# Mutating a minibinder against an acidic OB domain surface

A lone histidine sits in a loop at this binding site, among many acidic side chains and a small hydrophobic patch on the strands. The target is a transport-associated OB type 2 domain-containing protein from Actinomycetes, and its partner is an 86-residue minibinder.

Target sequence: MEILRVVDPAQGIVSFRCEIGTATGRWKGSTPANEGFYDVEFEIPEEVQEWEEPAPGVPAISEIGEDVRVTGEVLGVGEEDDHVVELRTGTDILLIEIPDAGRRARLKPHDVISFRSPEIWLYPYQL

Starting binder: MKKFLRRYISSGLTFEPYVEEKDGYIIWTLYMFDSNGKELGSGVVLKVPKDESMTDRDIQKAMKEALRLALMVIKIVAKIIERLRR

In silico complex, binder last:
Amino acid sequence: MEILRVVDPAQGIVSFRCEIGTATGRWKGSTPANEGFYDVEFEIPEEVQEWEEPAPGVPAISEIGEDVRVTGEVLGVGEEDDHVVELRTGTDILLIEIPDAGRRARLKPHDVISFRSPEIWLYPYQL
Amino acid sequence: MKKFLRRYISSGLTFEPYVEEKDGYIIWTLYMFDSNGKELGSGVVLKVPKDESMTDRDIQKAMKEALRLALMVIKIVAKIIERLRR
């Protein structure tokens, strides 16, 4: 993915582009963020309480107001005390937490969901 | 006692994270198997102390972190395999 601009260096806020869209996120690297290309792992730090079917023509990652909007295909759903749901987002897997067991249990593999989060974190890694 | 969490398949290998509580810690271990189911190796991806102040939310955050680290290892292994090809 590409860091397009460092919006707030002190808080690590960056504008970025990836294969599935553009958004603003928080850089979690050990070194300060700079423009350039990186391998990153995305994190949605907030629990997901609500989701909807994706709107046509909207990129799988985009901004809506001060939130990031994410769309992905359900790959796996945690049971009981496992709140983690795995979403396919392009060629990557994104982990989210859905704490409500009843709502989480309604999700099935291959369901496509869209949700909003106040932030997305970027964890760079090197090979 | 180890608890199975997920099964991931990548580059012809199978990866399975497990969780257990042992000696006052919560430990997530990632196992790797070949296409015949033979265990090729394993490693701890996350180990956290479990104490009385730890909330259910703390445990869920650790679970998610462990799964994220497991997925990162799987990506690294896939890239290594790709580089070893002619």

The histidine is the target's His83, and the patch comprises its Val84, Ile93 and Leu95. The binder faces them with a helix, a loop and its first strand. Each mutant is made from the baseline, the best binder so far. All structures and effects on binding here are computational predictions, not measurements.

## Asparagine in place of Lys61

This mutant performs about as well as the baseline in silico. Lysine and asparagine alike only graze the target's Glu97 from the helix, so there seems little to lose or gain. Lys61 stays.

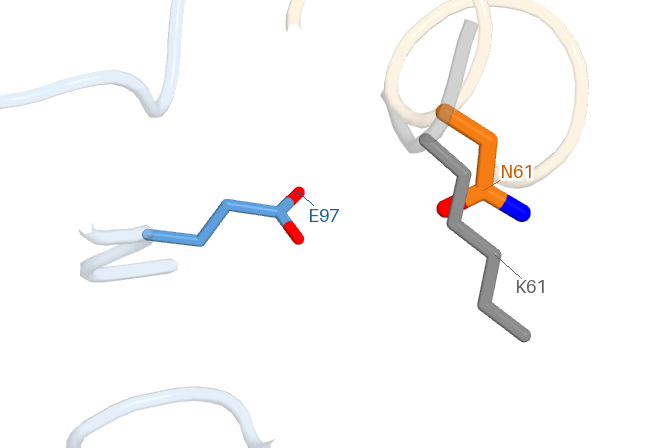
Asparagine (orange) in place of Lys61 (gray), with the target's Glu97 (blue). Throughout, dashed lines are the polar contacts of just the one model drawn; the text goes by what most predictions agree on, which may be fewer bonds.

## Phenylalanine in place of Arg6

Phenylalanine here underperforms by a wide margin in silico. From the binder's loop, Arg6 forms salt bridges with the target's Asp82 and Glu86 and hydrogen-bonds to its Val84 backbone. A phenyl ring can do neither, which may explain why the mutant has no reliable predicted placement. Arg6 is retained.

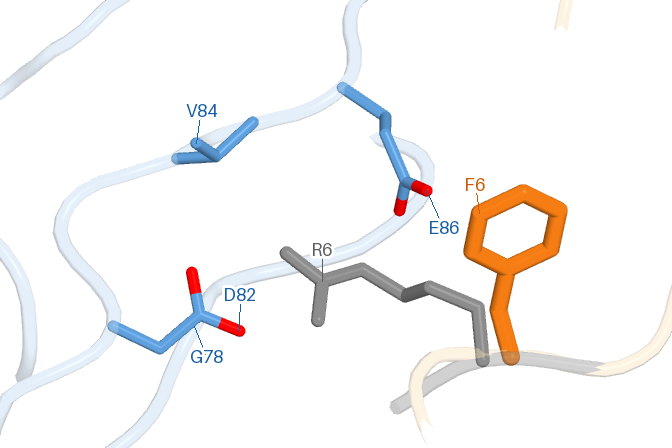
Phenylalanine in place of Arg6, overlaid on the earlier pose, with target Gly78, Asp82, Val84 and Glu86.

## Asparagine in place of Gln60

The shorter amide outperforms the baseline in silico and is carried forward. Like glutamine, it hydrogen-bonds to the target backbone at Asp81 and His83 and rests against His83. Elsewhere, binder Met63 gains contact with target Asp82, while binder Lys64 stops packing against target Glu43. Making the same bonds with one less methylene may seat the helix better against this loop.

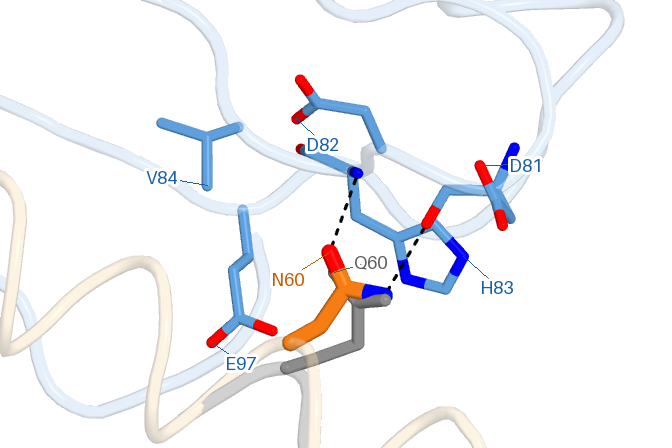
Asparagine in place of Gln60, with target Asp81, Asp82, His83, Val84 and Glu97.

## Lysine in place of Asn60, leucine in place of Lys75

In silico, this pair underperforms severely. Position 60 exchanges its backbone hydrogen bonds for a salt bridge with target Glu97. Position 75 loses its salt bridges to target Glu41 and Asp92, lying instead against target Arg88 and Ile93. The binder shifts, bringing its Glu65 near the like-charged target Glu41. Either lost anchor could be responsible, and neither mutation is kept.

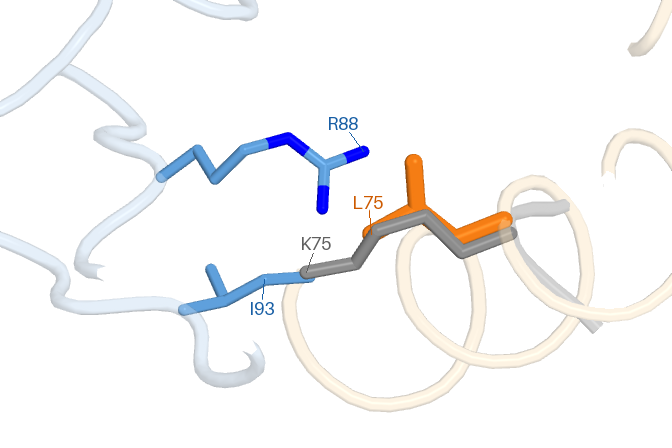
Leucine in place of Lys75, with the old binder overlaid on the new pose beside target Arg88 and Ile93.

## Phenylalanine in place of Trp28, isoleucine in place of Met72

Together these outperform the baseline in silico, and both are adopted. Met72 touches the target's Tyr125, while the branched isoleucine touches both Tyr125 and Glu41. Position 28, on the binder's third strand, has no lasting target contact with either ring. Snugger packing at 72 is plausible, but so is an effect of Phe28 on the binder's own fold.

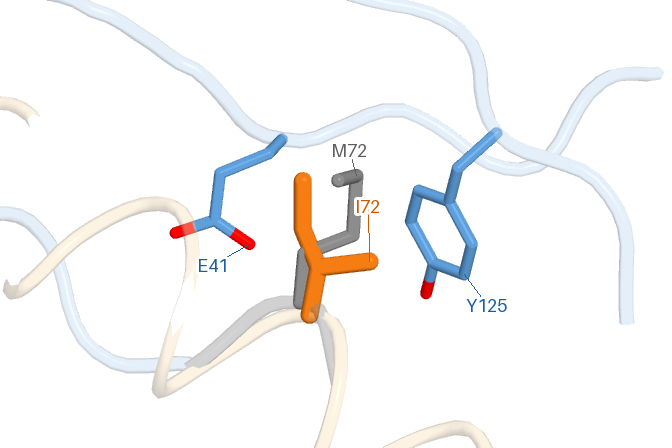
Isoleucine in place of Met72, with target Glu41 and Tyr125.

## Tyrosine in place of Lys3, arginine in place of Tyr8

The mutant greatly underperforms in silico and is dropped. In the baseline, Lys3 pairs with target Asp81, while Tyr8 hydrogen-bonds to target Glu86 and lies against it and Ile93. Neither replacement holds a steady contact. Positive charge evidently does not guarantee a partner, even on an acidic surface.

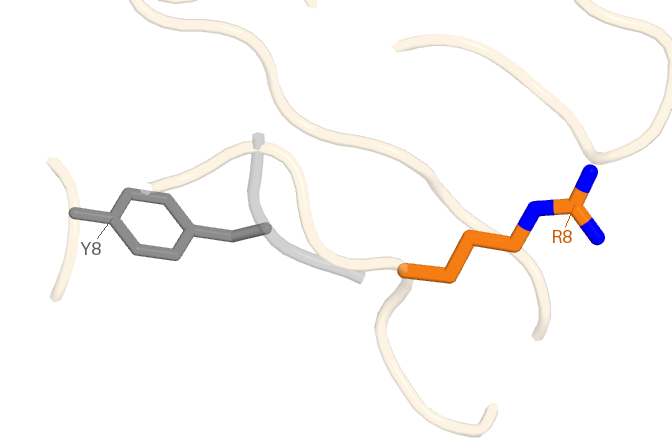
Arginine in place of Tyr8, with the old binder overlaid on the new pose and no target residue near enough to draw.

## Tryptophan in place of Tyr8, histidine in place of Lys61

The result in silico is roughly a tie, so the baseline stands. Tryptophan preserves the hydrogen bond and packing with target Glu86, though not the Ile93 contact. Lys61, which in this baseline bonds to the target's Pro45 backbone and pairs with its Glu97, gives way to a histidine that touches Glu47 and hydrogen-bonds to Glu97. The mutations may each be tolerated, or may offset one another.

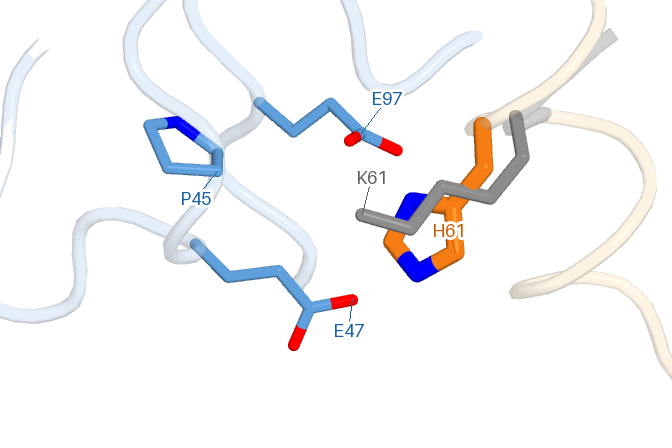
Histidine in place of Lys61, with target Pro45, Glu47 and Glu97.

## Tryptophan in place of Arg6

This mutation underperforms heavily in silico and is rejected. No dependable binding mode emerges once arginine's links to target Asp82, Val84 and Glu86 are removed. Tryptophan offers bulk and a hydrogen-bond donor, yet fares like phenylalanine, suggesting that arginine's charge and shape are what count.

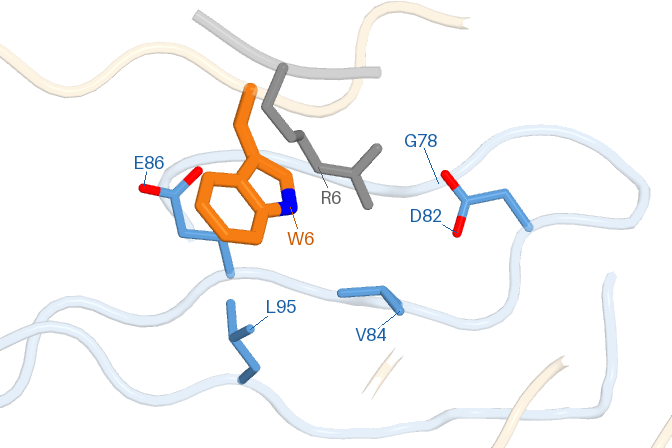
Tryptophan in place of Arg6, with target Gly78, Asp82, Val84, Glu86 and Leu95.

## Phenylalanine in place of Arg68, tryptophan in place of Lys79

With both rings, the design outperforms in silico and becomes the baseline. Phe68 gives up arginine's salt bridge to target Glu43 but lies against Glu41, Glu43 and Tyr123. Trp79 meets target Leu127, as the lysine does. Glutamates have nonpolar methylenes behind their charged tips, so broader packing could explain the gain, although the mutations' shares are not separated.

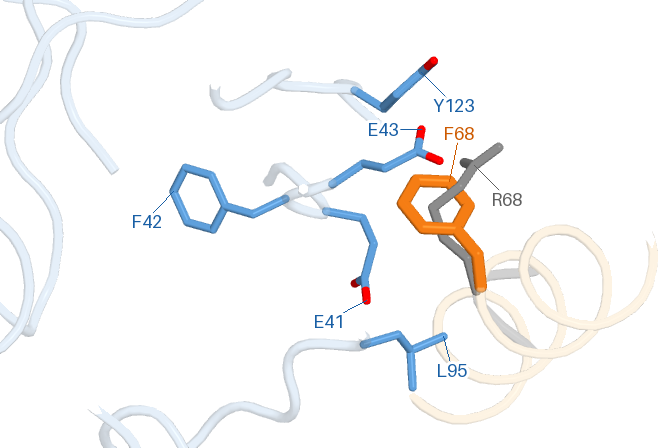
Phenylalanine in place of Arg68, with target Glu41, Phe42, Glu43, Leu95 and Tyr123.

## Lysine in place of Phe68

Lysine underperforms the baseline in silico. It restores a salt bridge to target Glu43 but loses the packing against that residue and Tyr123, and binder Glu65 now sits near Glu43's like charge. The ring's fit appears to be worth more here than an ion pair, and Phe68 stays.

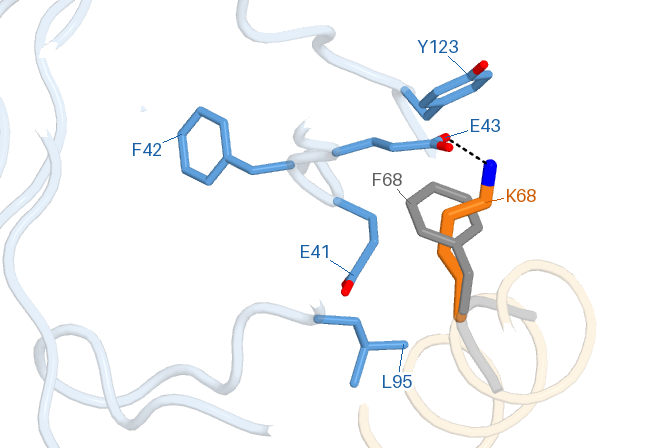
Lysine in place of Phe68, with target Glu41, Glu43 and Tyr123 among the residues shown.

## Glutamine in place of Tyr8, asparagine in place of Asp56

These mutations underperform sharply in silico and are discarded. The mutant cannot be placed on the target with confidence. Asp56 has no steady target contact to lose, whereas Tyr8 engages target Glu86 and Ile93, making the missing ring the likelier cause.

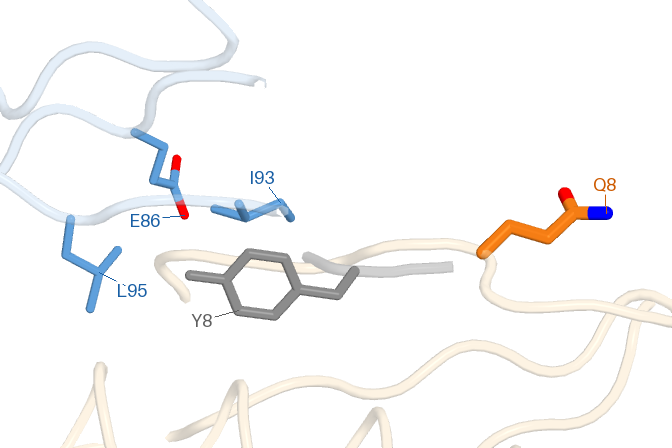
Glutamine in place of Tyr8, overlaid on the earlier pose, with target Glu86, Ile93 and Leu95.

## Glutamine in place of Tyr8, leucine in place of Arg83

This combination also underperforms greatly in silico, and the baseline is unchanged. Placement is again uncertain, and binder Arg83, like Asp56, has no regular partner on the target. The shared glutamine strengthens the case for a ring beside target Glu86, though neither mutant isolates it.

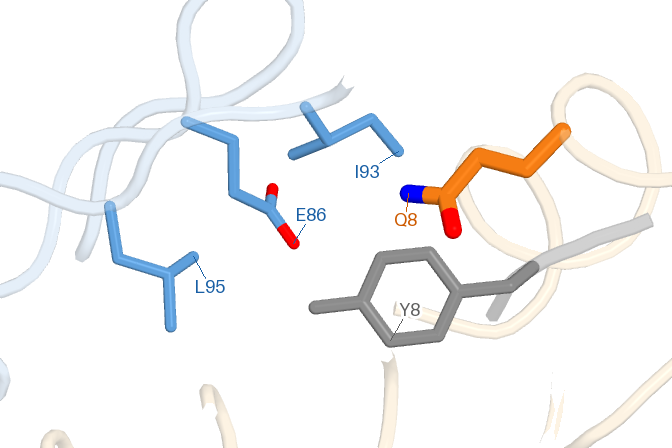
Glutamine in place of Tyr8, superimposed on the earlier pose near target Glu86, Ile93 and Leu95.

## Arginine in place of Lys75

In silico, arginine underperforms lysine, which is retained. It keeps the salt bridges to target Glu41 and Asp92 and the contact with Tyr125, even adding packing against Asp92 and a hydrogen bond to Tyr125. The contacts do not explain this result.

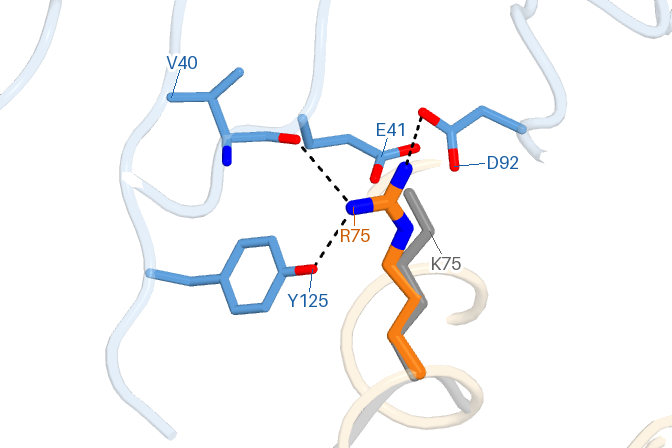
Arginine in place of Lys75, with target Val40, Glu41, Asp92 and Tyr125.

## Tyrosine in place of Phe68

One added hydroxyl makes the design underperform by a large margin in silico. The ring still touches target Glu41 but leaves Glu43 and Tyr123 for Leu95, and binder Tyr8 loses target Ile93. Perhaps the hydroxyl cannot be accommodated where phenylalanine sits, forcing the ring to move. The mutation is not kept.

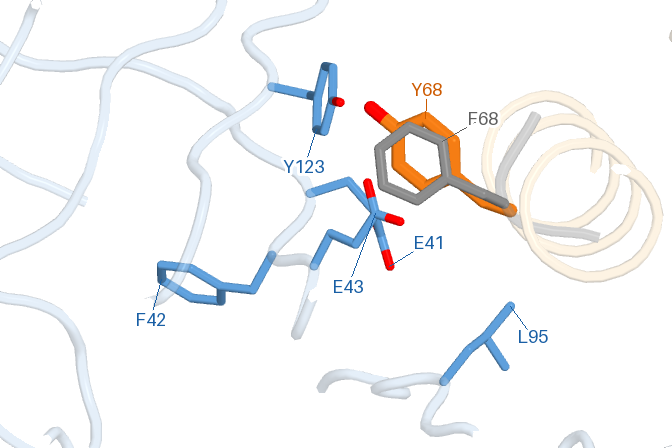
Tyrosine in place of Phe68, with target Glu41, Phe42, Glu43, Leu95 and Tyr123.

## Arginine in place of Leu71

This mutant strongly underperforms in silico and is set aside. Leu71 covers the target's Ile93 and Leu95, while arginine touches only Ile93 and finds no salt bridge. Other contacts go too, including that between binder Arg57 and target Glu47. An unpaired charge over the hydrophobic patch is probably costly.

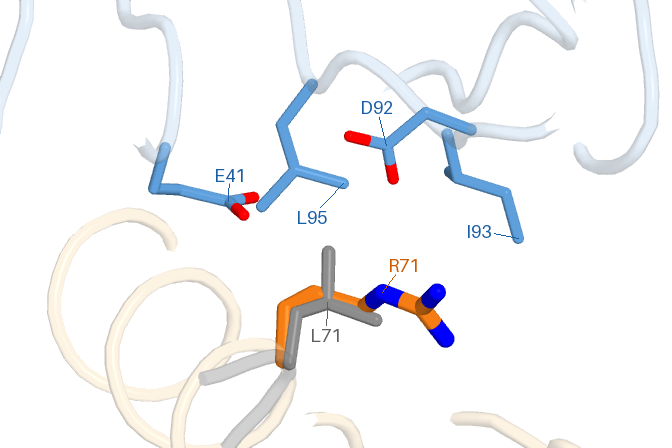
Arginine in place of Leu71, with target Glu41, Asp92, Ile93 and Leu95.

## Glycine in place of Ile76

Glycine underperforms severely in silico, so Ile76 remains. The isoleucine only brushes target Tyr125, Gln126 and Leu127, yet without it the binder's Tyr8, Phe68 and Ile72 all lose some packing. The effect may be indirect, since glycine tends to destabilize helices and offers no side chain to support its neighbours.

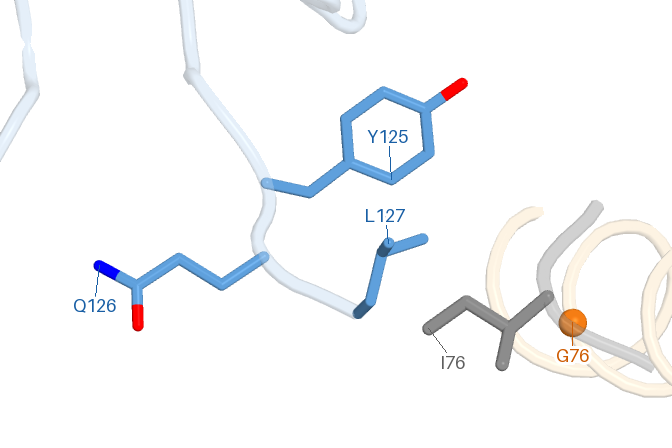
Glycine in place of Ile76, with target Tyr125, Gln126 and Leu127.

## Serine in place of Lys64, isoleucine in place of Leu67

The pair underperforms heavily in silico and is rejected, with no trustworthy arrangement of the complex. Lys64 bridges target Glu43 and Glu97, bonds to the Ile44 backbone and lies across Val84 and Leu95. Serine is too short to do the same, and is uncharged. Isoleucine may also disturb Leu67's fit against target Val84, so the blame cannot be divided.

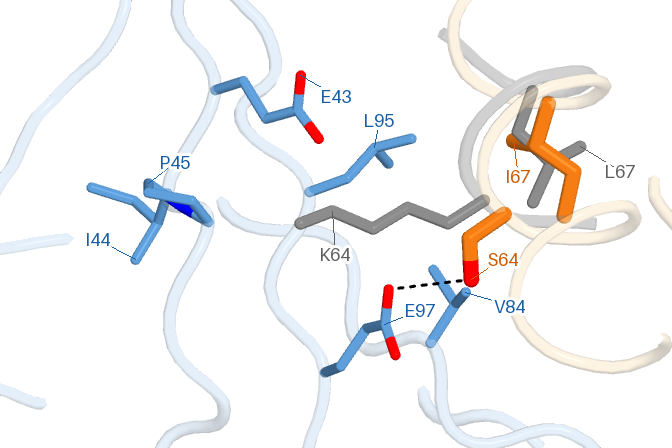
Serine in place of Lys64 and isoleucine in place of Leu67, with target Glu43, Ile44, Pro45, Val84, Leu95 and Glu97.

## Glutamine in place of Arg6, histidine in place of Phe68

In silico, this mutant underperforms by a wide margin and is not carried forward. Its position on the target is unresolved. Glutamine lacks the charge that pairs with target Asp82 and Glu86, and histidine is more polar than the ring that meets target Tyr123. Either change could account for the loss.

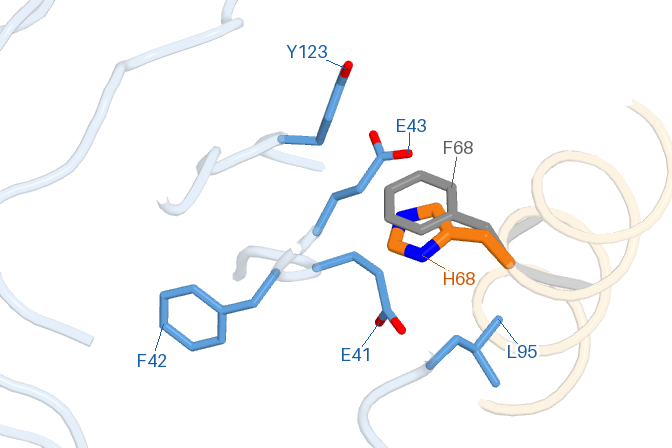
Histidine in place of Phe68, overlaid on the earlier pose, with target Glu41, Phe42, Glu43, Leu95 and Tyr123.

## The resulting design

The best design carries phenylalanine in place of Trp28, asparagine in place of Gln60, phenylalanine in place of Arg68, isoleucine in place of Met72 and tryptophan in place of Lys79. It far outperforms the starting binder in silico, and its interface is predicted with confidence.

Final binder: MKKFLRRYISSGLTFEPYVEEKDGYIIFTLYMFDSNGKELGSGVVLKVPKDESMTDRDINKAMKEALFLALIVIKIVAWIIERLRR

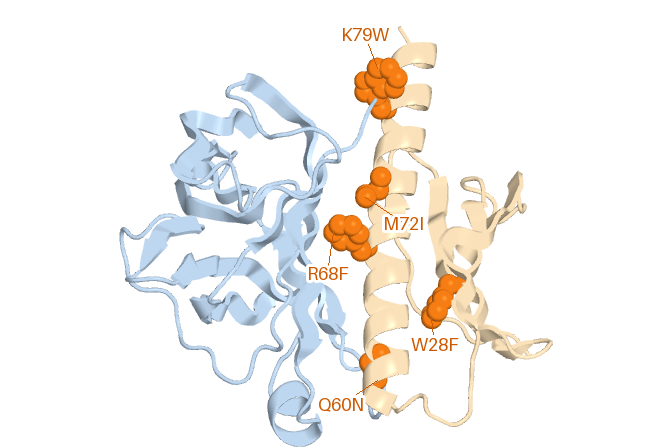
The final complex, with the target pale blue, the binder pale orange and the mutated side chains as orange spheres.

## What this target wants from a binder

The predictions favor precisely placed positive charges around a nonpolar centre. The binder's Arg6 pairs with target Asp82 and Glu86, its Lys64 with target Glu43 and Glu97, and its Lys75 with target Glu41 and Asp92. Between them, binder Leu67 and Leu71 cover the hydrophobic patch, and Phe68 lies against target Tyr123 and the neighbouring glutamates.

They also favor a short amide at binder position 60, facing the backbone of the target's His83 loop, and apparently a hydrogen-bonding aromatic at position 8. Hydrophobic side chains at 72 and 79 suit the target's Tyr125 and Leu127, although Ile72 and Trp79 each arrive alongside another mutation.

The predictions disfavor aromatic rings at binder position 6, lysine or tyrosine at 68, arginine at 71 or 75, and glycine in the helix at 76. Acidic as this target is, a new salt bridge need not improve predicted binding when it comes at the expense of good packing.